The target is cellulose synthase operon protein C from Rhodoplanes serenus, possibly a single domain of it, and the starting design is a 66-residue minibinder.

Target: MAAEDFGQAIRFNPNDPEAFNNRCFSRAVLEQLDAALSDCNEALRLKPQYPDALDSRGLVHLKLGNADKAIADYDQALRMNPRMASALFGRGKAKLRKGDRSGGNADIDRAKGLDPTVAQEFESYGVR

Starting design: MKDSPIKFIKQNERYRKIYDFIQKKGGEISLEELVELLADVPSEDSEESRKFIRDFIQLYKELKKK

Structure prediction before any mutation:
């Protein structure tokens, strides 16, 4: 009788790019990276101009160790939303992993200026 | 959960339902059920939605340890 039973109260919506983006991000935090990538790809298929999903896929690629692909996704998110702190921070981390210290630090410093908690947030996502 | 997620939950009935559901289950839901629950978080403010998702995942992990 409980209306909040999981199978009866909440259903995944396969036509909603925002649902795919949320599941992508949730799976990325939970270290289900291949499934996360699939969800982010689907979000971007449904909504190709979607800075939040590009940011989420950048995080997935960063956690997979694909720094070049992470930078590409973060670049695209930042072209659409230049003040997205998470994308700047993530791009900065990816640049550092590639040995670009000045570019990486510049991105990180700008991200922290926009959102002082962003480093803590990335630690909670499992990113060092 | 921290004060910010509880305040946000009080302002949104869907979030409150998700929070109550997880608390009742005490971590008995599967990861698959959790990610599908969290997929329905509103996206009007993606930063707040991400913080909410992160905090719910942390709550779930803490409940599973018990």
């Amino acid at each position: 009788m409980a209306a909040e039973d999981f199978g009866q109260a909440i259903r995944f919506n396969p036509n909603d790019p925002e649902a795919f983006n949320n599941r992508c991000f949730s799976r990325a935090v939970l270290e289900q990276l291949d499934a996360a990538l699939s969800d982010c790809n689907e979000a971007l298929r449904l909504k190709p101009q979607y800075p939040d999903a590009l940011d989420s896929r950048g995080l997935v690629h960063l956690k997979l160790g694909n720094a070049d692909k992470a930078i590409a996704d973060y670049d695209q998110a930042l072209r659409m939303n230049p003040r997205m702190a998470s994308a700047l921070f993530g791009r900065g981390k990816a640049k550092l992993r590639k040995g670009d210290r000045s570019g990486g630090n510049a991105d990180i410093d700008r991200a922290k200026g926009l959102d002082p908690t962003v480093a803590q947030e990335f630690e909670s996502y499992g990113v060092r | 959960m921290k004060d910010s997620p509880i305040k946000f939950i009080k302002q949104n009935e869907r979030y409150r339902k998700i929070y109550d559901f997880i608390q009742k289950k005490g971590g008995e839901i599967s990861l698959e059920e959790l990610v599908e629950l969290l997929a329905d978080v509103p996206s009007e403010d993606s930063e707040e939605s991400r913080k909410f998702i992160r905090d719910f995942i942390q709550l779930y992990k803490e409940l599973k340890k018990k």

The binder sits mainly on its third and fourth helices. Helix 3 lies against target F6, I10, F12, A19, R23, R27 and L30, and the backbone of binder A39 and V41 hydrogen-bonds to target N22. Helix 4 covers target F25, S26 and V29 and extends toward D55, D115 and Y125. All structures and outcomes here are computed, with each variant ranked by how favorable its modelled interface looks.

Problem: Binder E47, on helix 4, sits near the similarly charged target D115. What does E47K do to the starting design?

Solution: It ranks better and becomes the current lead. K47 forms salt bridges with target D115 and E121 and a hydrogen bond to T117. The replacement probably turns repulsion from this acidic patch into attraction.

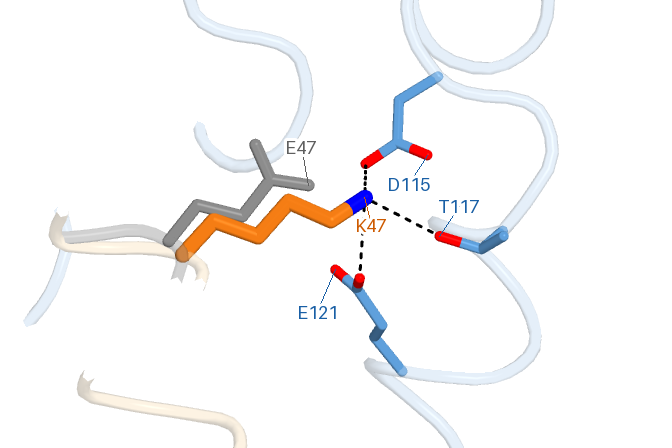
E47K beside target D115, T117 and E121, with the old side chain gray, the new one orange and target residues blue. These views use one predicted model apiece and draw its polar contacts as dashes; the description keeps to bonds found in a majority of the models.

Problem: Binder L37 rests on target I10, binder I53 on target N22, F25 and S26, and binder I57 on target V29 and L30. How does L37E/I53L/I57L fare?

Solution: It ranks far worse than the current lead, with no reliable pose predicted. Glutamate puts a charge at a hydrophobic contact, and leucine branches differently from isoleucine. Either could spoil the fit, and this step cannot separate them.

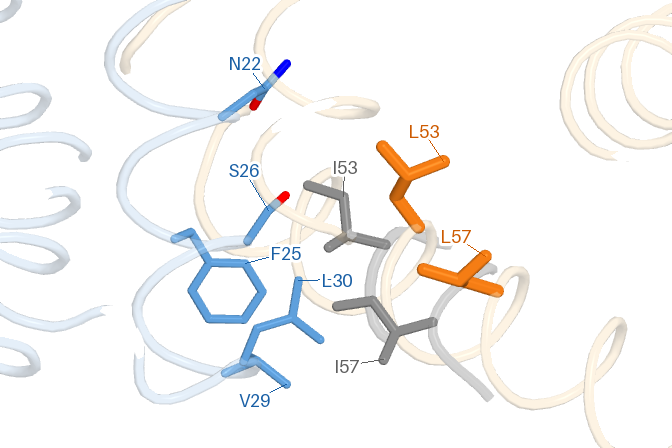
I53L/I57L overlaid on the earlier pose, near target N22, F25, S26, V29 and L30.

Problem: On helix 3, binder L31, E36 and L38 contact target L30, F12 and S26, respectively. What follows from L31D/E36I/L38Y?

Solution: The variant ranks far worse. Y38 still meets target S26, but D31 only grazes target Q32 and I36 only grazes target I10. Binder K47 also loses target T117 and E121, so looser packing along helix 3 may unsettle the far end of the interface.

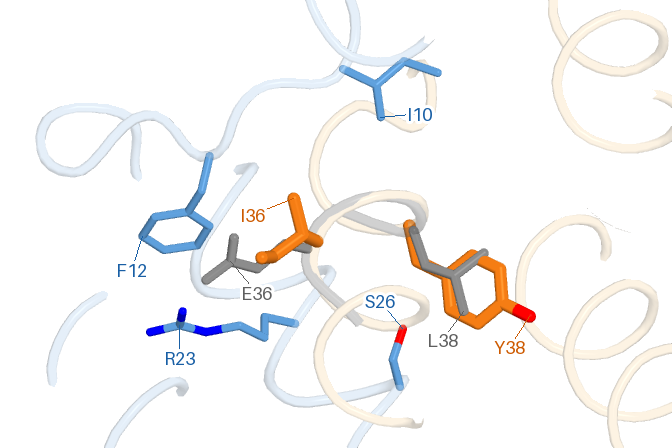
E36I/L38Y with target I10, F12, R23 and S26.

Problem: Binder E32 has no lasting partner, V35 lies against target R23 and R27, and E36 against target F12. Where does E32D/V35A/E36T rank?

Solution: It ranks better, and all three replacements enter the current lead. D32 forms a salt bridge with target R27, A35 keeps valine's contacts, and T36 touches target I10 and F12 while hydrogen-bonding to R23. Binder E33 gains target F6, and binder L34 takes over target L30 from L31. Shorter side chains may let the helix settle closer, though none can be credited individually.

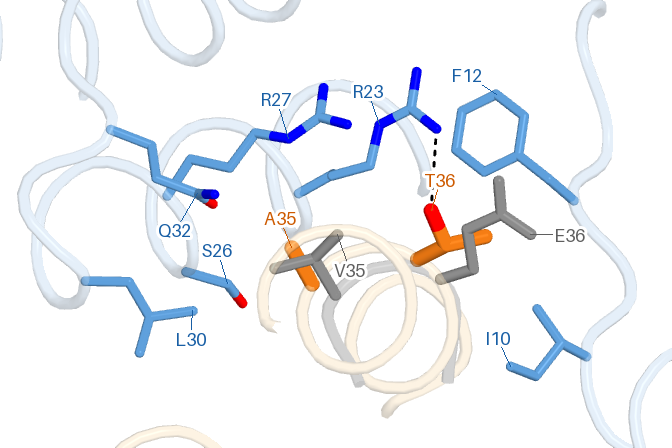
V35A/E36T among target I10, F12, R23, S26 and R27.

Problem: Binder E33 now touches target F6, binder A35 target R23 and R27, and binder L38 target S26. What happens with E33D/A35T/L38K?

Solution: The design ranks far worse, and its pose shifts. D33 has no stable contact, T35 moves to target F12 and A19, and K38 pairs with target D16 and E18. Binder D32 trades target R27 for R23. The new salt bridges apparently do not make up for displacing helix 3.

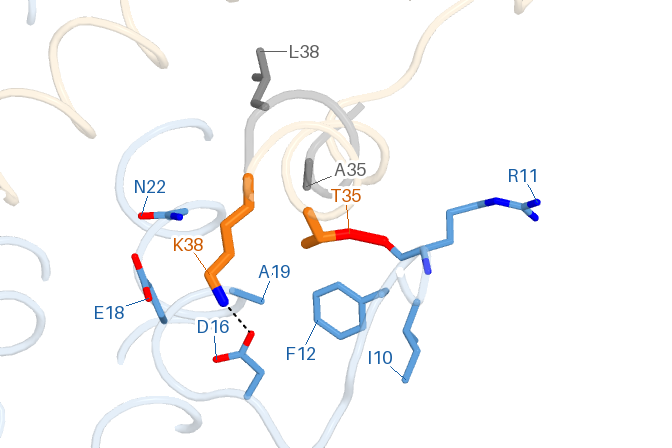
A35T/L38K near target F12, D16, E18 and A19, with the old binder overlaid on the new pose.

Problem: Binder A35 faces target R23 and R27, while A39 nestles against target F12 and A19 with its backbone bonded to N22. What is the effect of A35H/A39L?

Solution: The pair ranks far worse. H35 turns to target L30, and L39 contacts target F12 and R23 without the A19 contact or the N22 bond. The larger side chains probably hold the helix away from the surface.

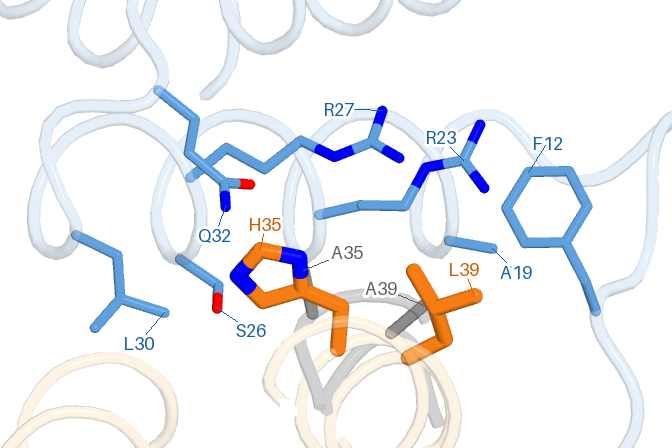
A35H/A39L with target F12, A19, R23, R27 and L30.

Problem: Binder E33 lies against target F6. How does reversing its charge with E33K turn out?

Solution: It ranks worse. K33 finds no regular partner, binder F21 leaves target I10, and binder V41 loses its backbone bond to target N22. The effect seems to spread through the interface, though the contacts do not show why.

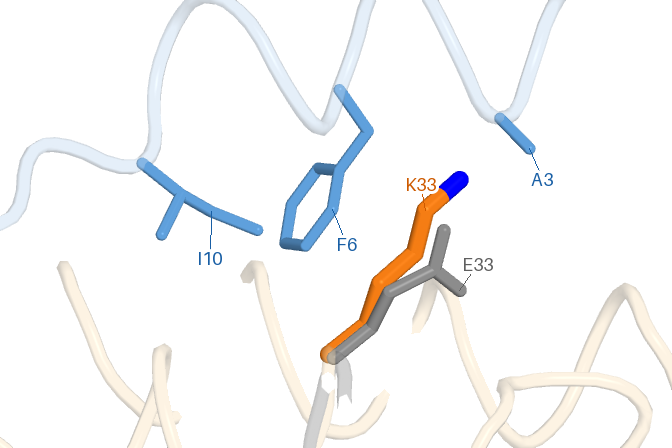
E33K near target A3, F6 and I10.

Problem: Binder K25, on helix 2, has no consistent contact. Binder A39 meets target F12, A19 and N22, and binder I53 covers target N22, F25 and S26. What comes of K25Y/A39V/I53K?

Solution: This variant ranks far worse and cannot be placed with confidence. Valine may crowd the space that alanine fits, and lysine would bring a charge onto an uncharged patch. The share of each replacement is unknown.

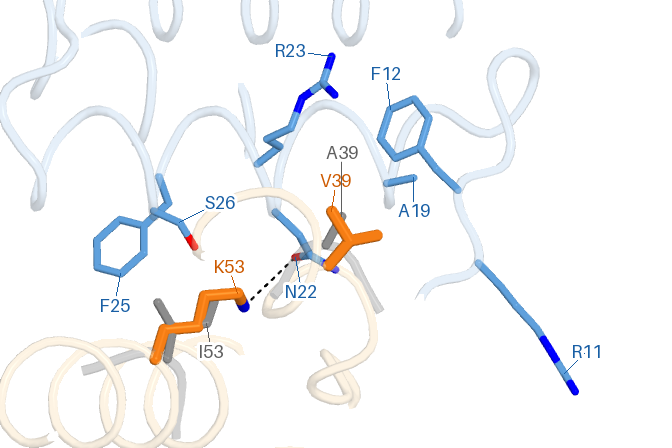
A39V/I53K with target F12, A19, N22, F25 and S26.

Problem: Binder R50 lies on target F25, forms a salt bridge with D55 and hydrogen-bonds to S56. Binder I53 shares target F25 with it. How does R50W/I53K compare with the current lead?

Solution: It ranks far worse, with no dependable pose. Tryptophan cannot supply arginine's salt bridge, and lysine lacks isoleucine's compact hydrophobic shape, so both replacements plausibly disrupt the contacts around target F25.

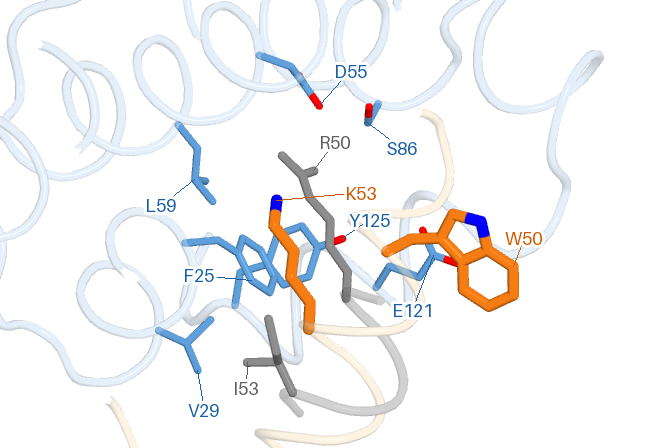
R50W/I53K overlaid on the earlier pose, near target F25, V29, D55 and Y125.

Problem: Neither binder K24, on helix 2, nor P42, in the loop after helix 3, keeps a contact with the target. What does K24Q/P42K bring?

Solution: It ranks better, and both replacements are carried forward. K42 forms a salt bridge with target D16 and lies against E18, while binder S43 gains a backbone hydrogen bond to target E18 and gives up its bond to N22. Q24 still has no partner. Lysine beside these acidic residues is the likelier cause, although it is not tested alone.

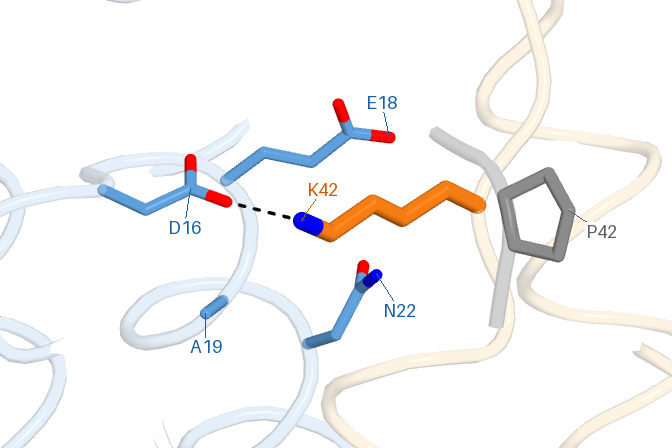
P42K beside target D16, E18, A19 and N22.

Problem: Binder A39 sits at target F12, A19 and N22, binder K42 at target D16 and E18, and binder I53 at target N22, F25 and S26. What about A39Y/K42R/I53N?

Solution: It ranks far worse, and no trustworthy pose emerges. Arginine preserves the charge at 42, so suspicion falls more on tyrosine's bulk at 39 and the loss of hydrophobic surface at 53.

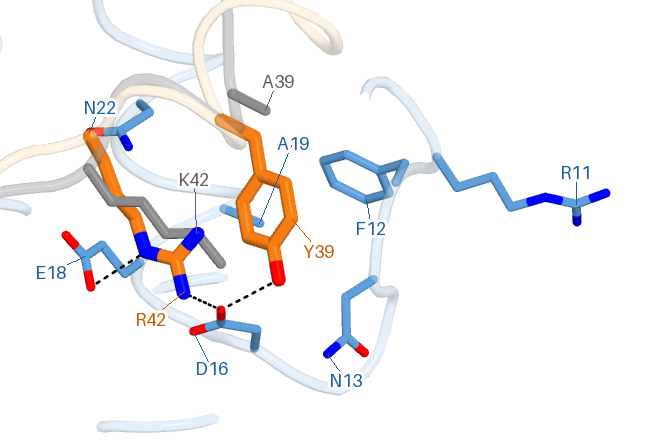
A39Y/K42R near target F12, D16, E18, A19 and N22.

Problem: Binder D40 has no settled contact, whereas R50 engages target F25, D55 and S56. How does D40T/R50K do?

Solution: The result ranks far worse. T40 reaches target I10, and K50 retains target F25 and D55 but not S56. Binder S43 loses its bond to target E18, and binder K47 its bridge to target E121. Lysine may be unable to match the reach and hydrogen bonding of arginine's broad tip, but D40T could also contribute.

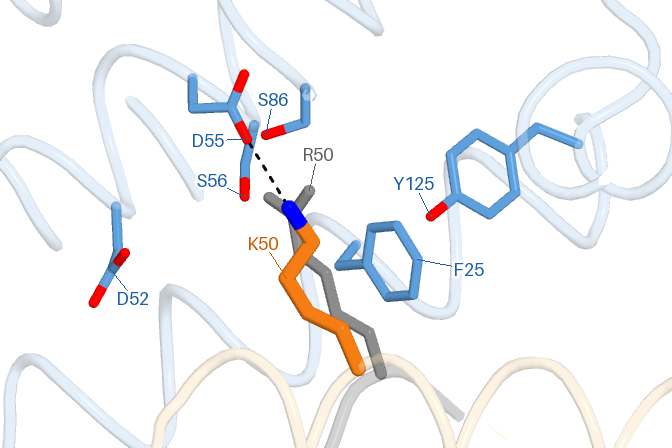
R50K with target F25, D52, D55 and S56.

Problem: Binder F21 and L37 both rest on target I10, and binder R50 holds target F25, D55 and S56. Where does F21A/L37M/R50K land?

Solution: It ranks far worse. A21 loses contact, M37 only brushes target I10, and K50 again misses target S56. Thinner hydrophobic cover over I10 probably adds to any cost at position 50.

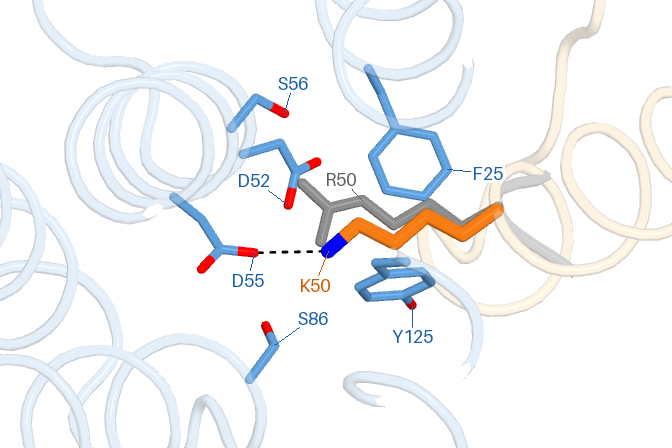
R50K near target F25, D55, S56 and Y125.

Problem: In the current lead, binder E33 no longer has a persistent target contact. What does E33Q do?

Solution: Alone, it ranks far worse. Q33 just skims target I10. Binder I18 and I29 gain target F6, but binder T36, S43 and K47 lose their links to target R23, E18 and E121, respectively. Glutamate may help position the binder indirectly, since the residue's own contacts do not explain so large a drop.

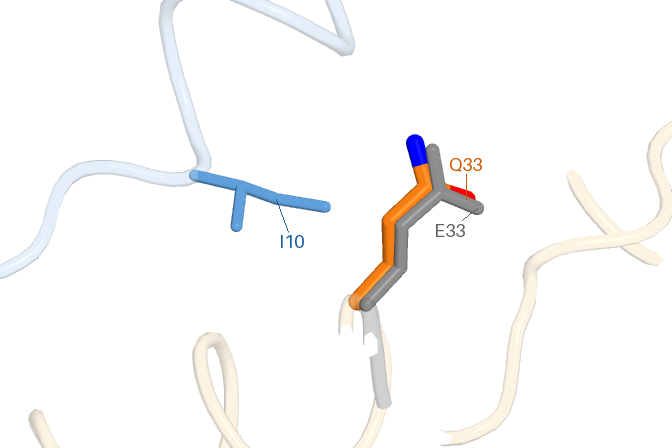
E33Q beside target I10.

Problem: Binder I6, on helix 1, and E33 lack regular partners, while R50 meets target F25, D55 and S56. How does I6K/E33Q/R50K rank?

Solution: It ranks worse than the current lead. K6 stays out of the interface, Q33 lies against target I10, and K50 keeps target F25 and D55 without S56. Binder S43 again loses its bond to target E18. The drop is smaller than with E33Q alone, so the effects do not simply add, and the contacts leave the reason unclear.

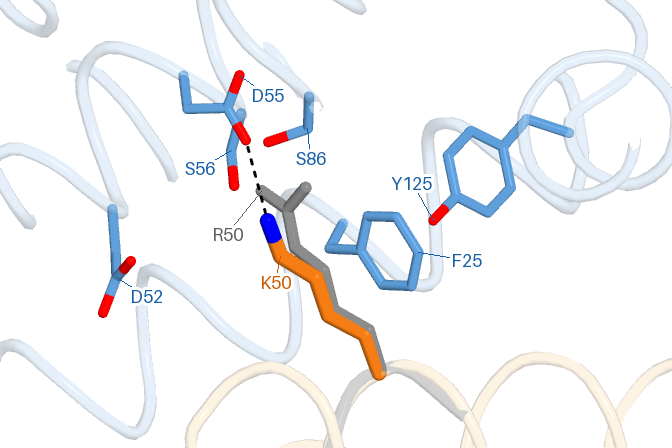
R50K among target F25, D55, S56 and S86.

Problem: Binder L31 lightly touches target L30 and Q32, and binder K42 engages target D16 and E18. What results from L31K/K42P?

Solution: The design ranks far worse. K31 lies more fully on target L30 and Q32, but P42 has no lasting contact, and binder S43 loses its backbone bond to target E18. Undoing the loop's charge pairing is a likely cause, consistent with the earlier P42K step, though L31K may share the cost.

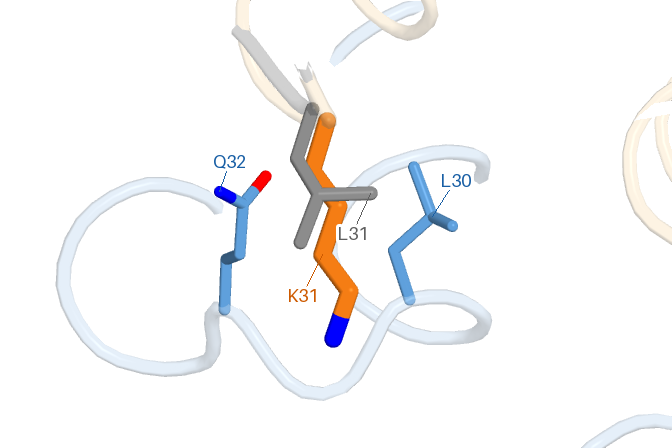
L31K beside target L30 and Q32.

The best design overall carries K24Q/E32D/V35A/E36T/P42K/E47K. It ranks far better than the start, and its interface is predicted with confidence.

Final design: MKDSPIKFIKQNERYRKIYDFIQQKGGEISLDELATLLADVKSEDSKESRKFIRDFIQLYKELKKK

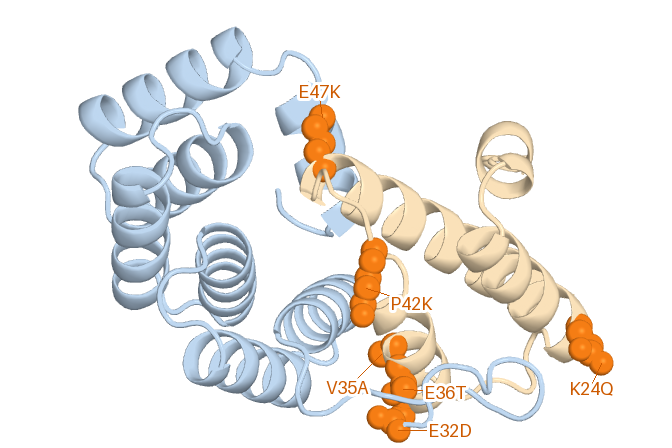
The whole final complex, with the target pale blue, the binder pale orange and side chains that differ from the start as orange spheres.

The predictions favor a binder that matches the target's charges around a closely fitted center. Lysine at 47 suits target D115 and E121, the only gain traced to one replacement. Lysine at 42 suits target D16 and E18, and aspartate at 32 suits target R27. Arginine at 50 serves target F25, D55 and S56 together.

Along helix 3, the favored side chains are short: alanine at 35 against target R23 and R27, threonine at 36 between target F12 and R23, and alanine at 39, where the backbone approaches target N22. Hydrophobic residues carry the rest, with binder F21 and L37 on target I10, binder L34 and I57 on target L30, binder L38 on target S26, and binder I53 over target F25.

The predictions argue against bulk at 35 or 39, charge at 37 or 38, and replacing binder R50 or I53, although all these changes are tested only in combinations. They also favor keeping binder E33, where both single replacements rank worse even though it has no stable target contact in the final design.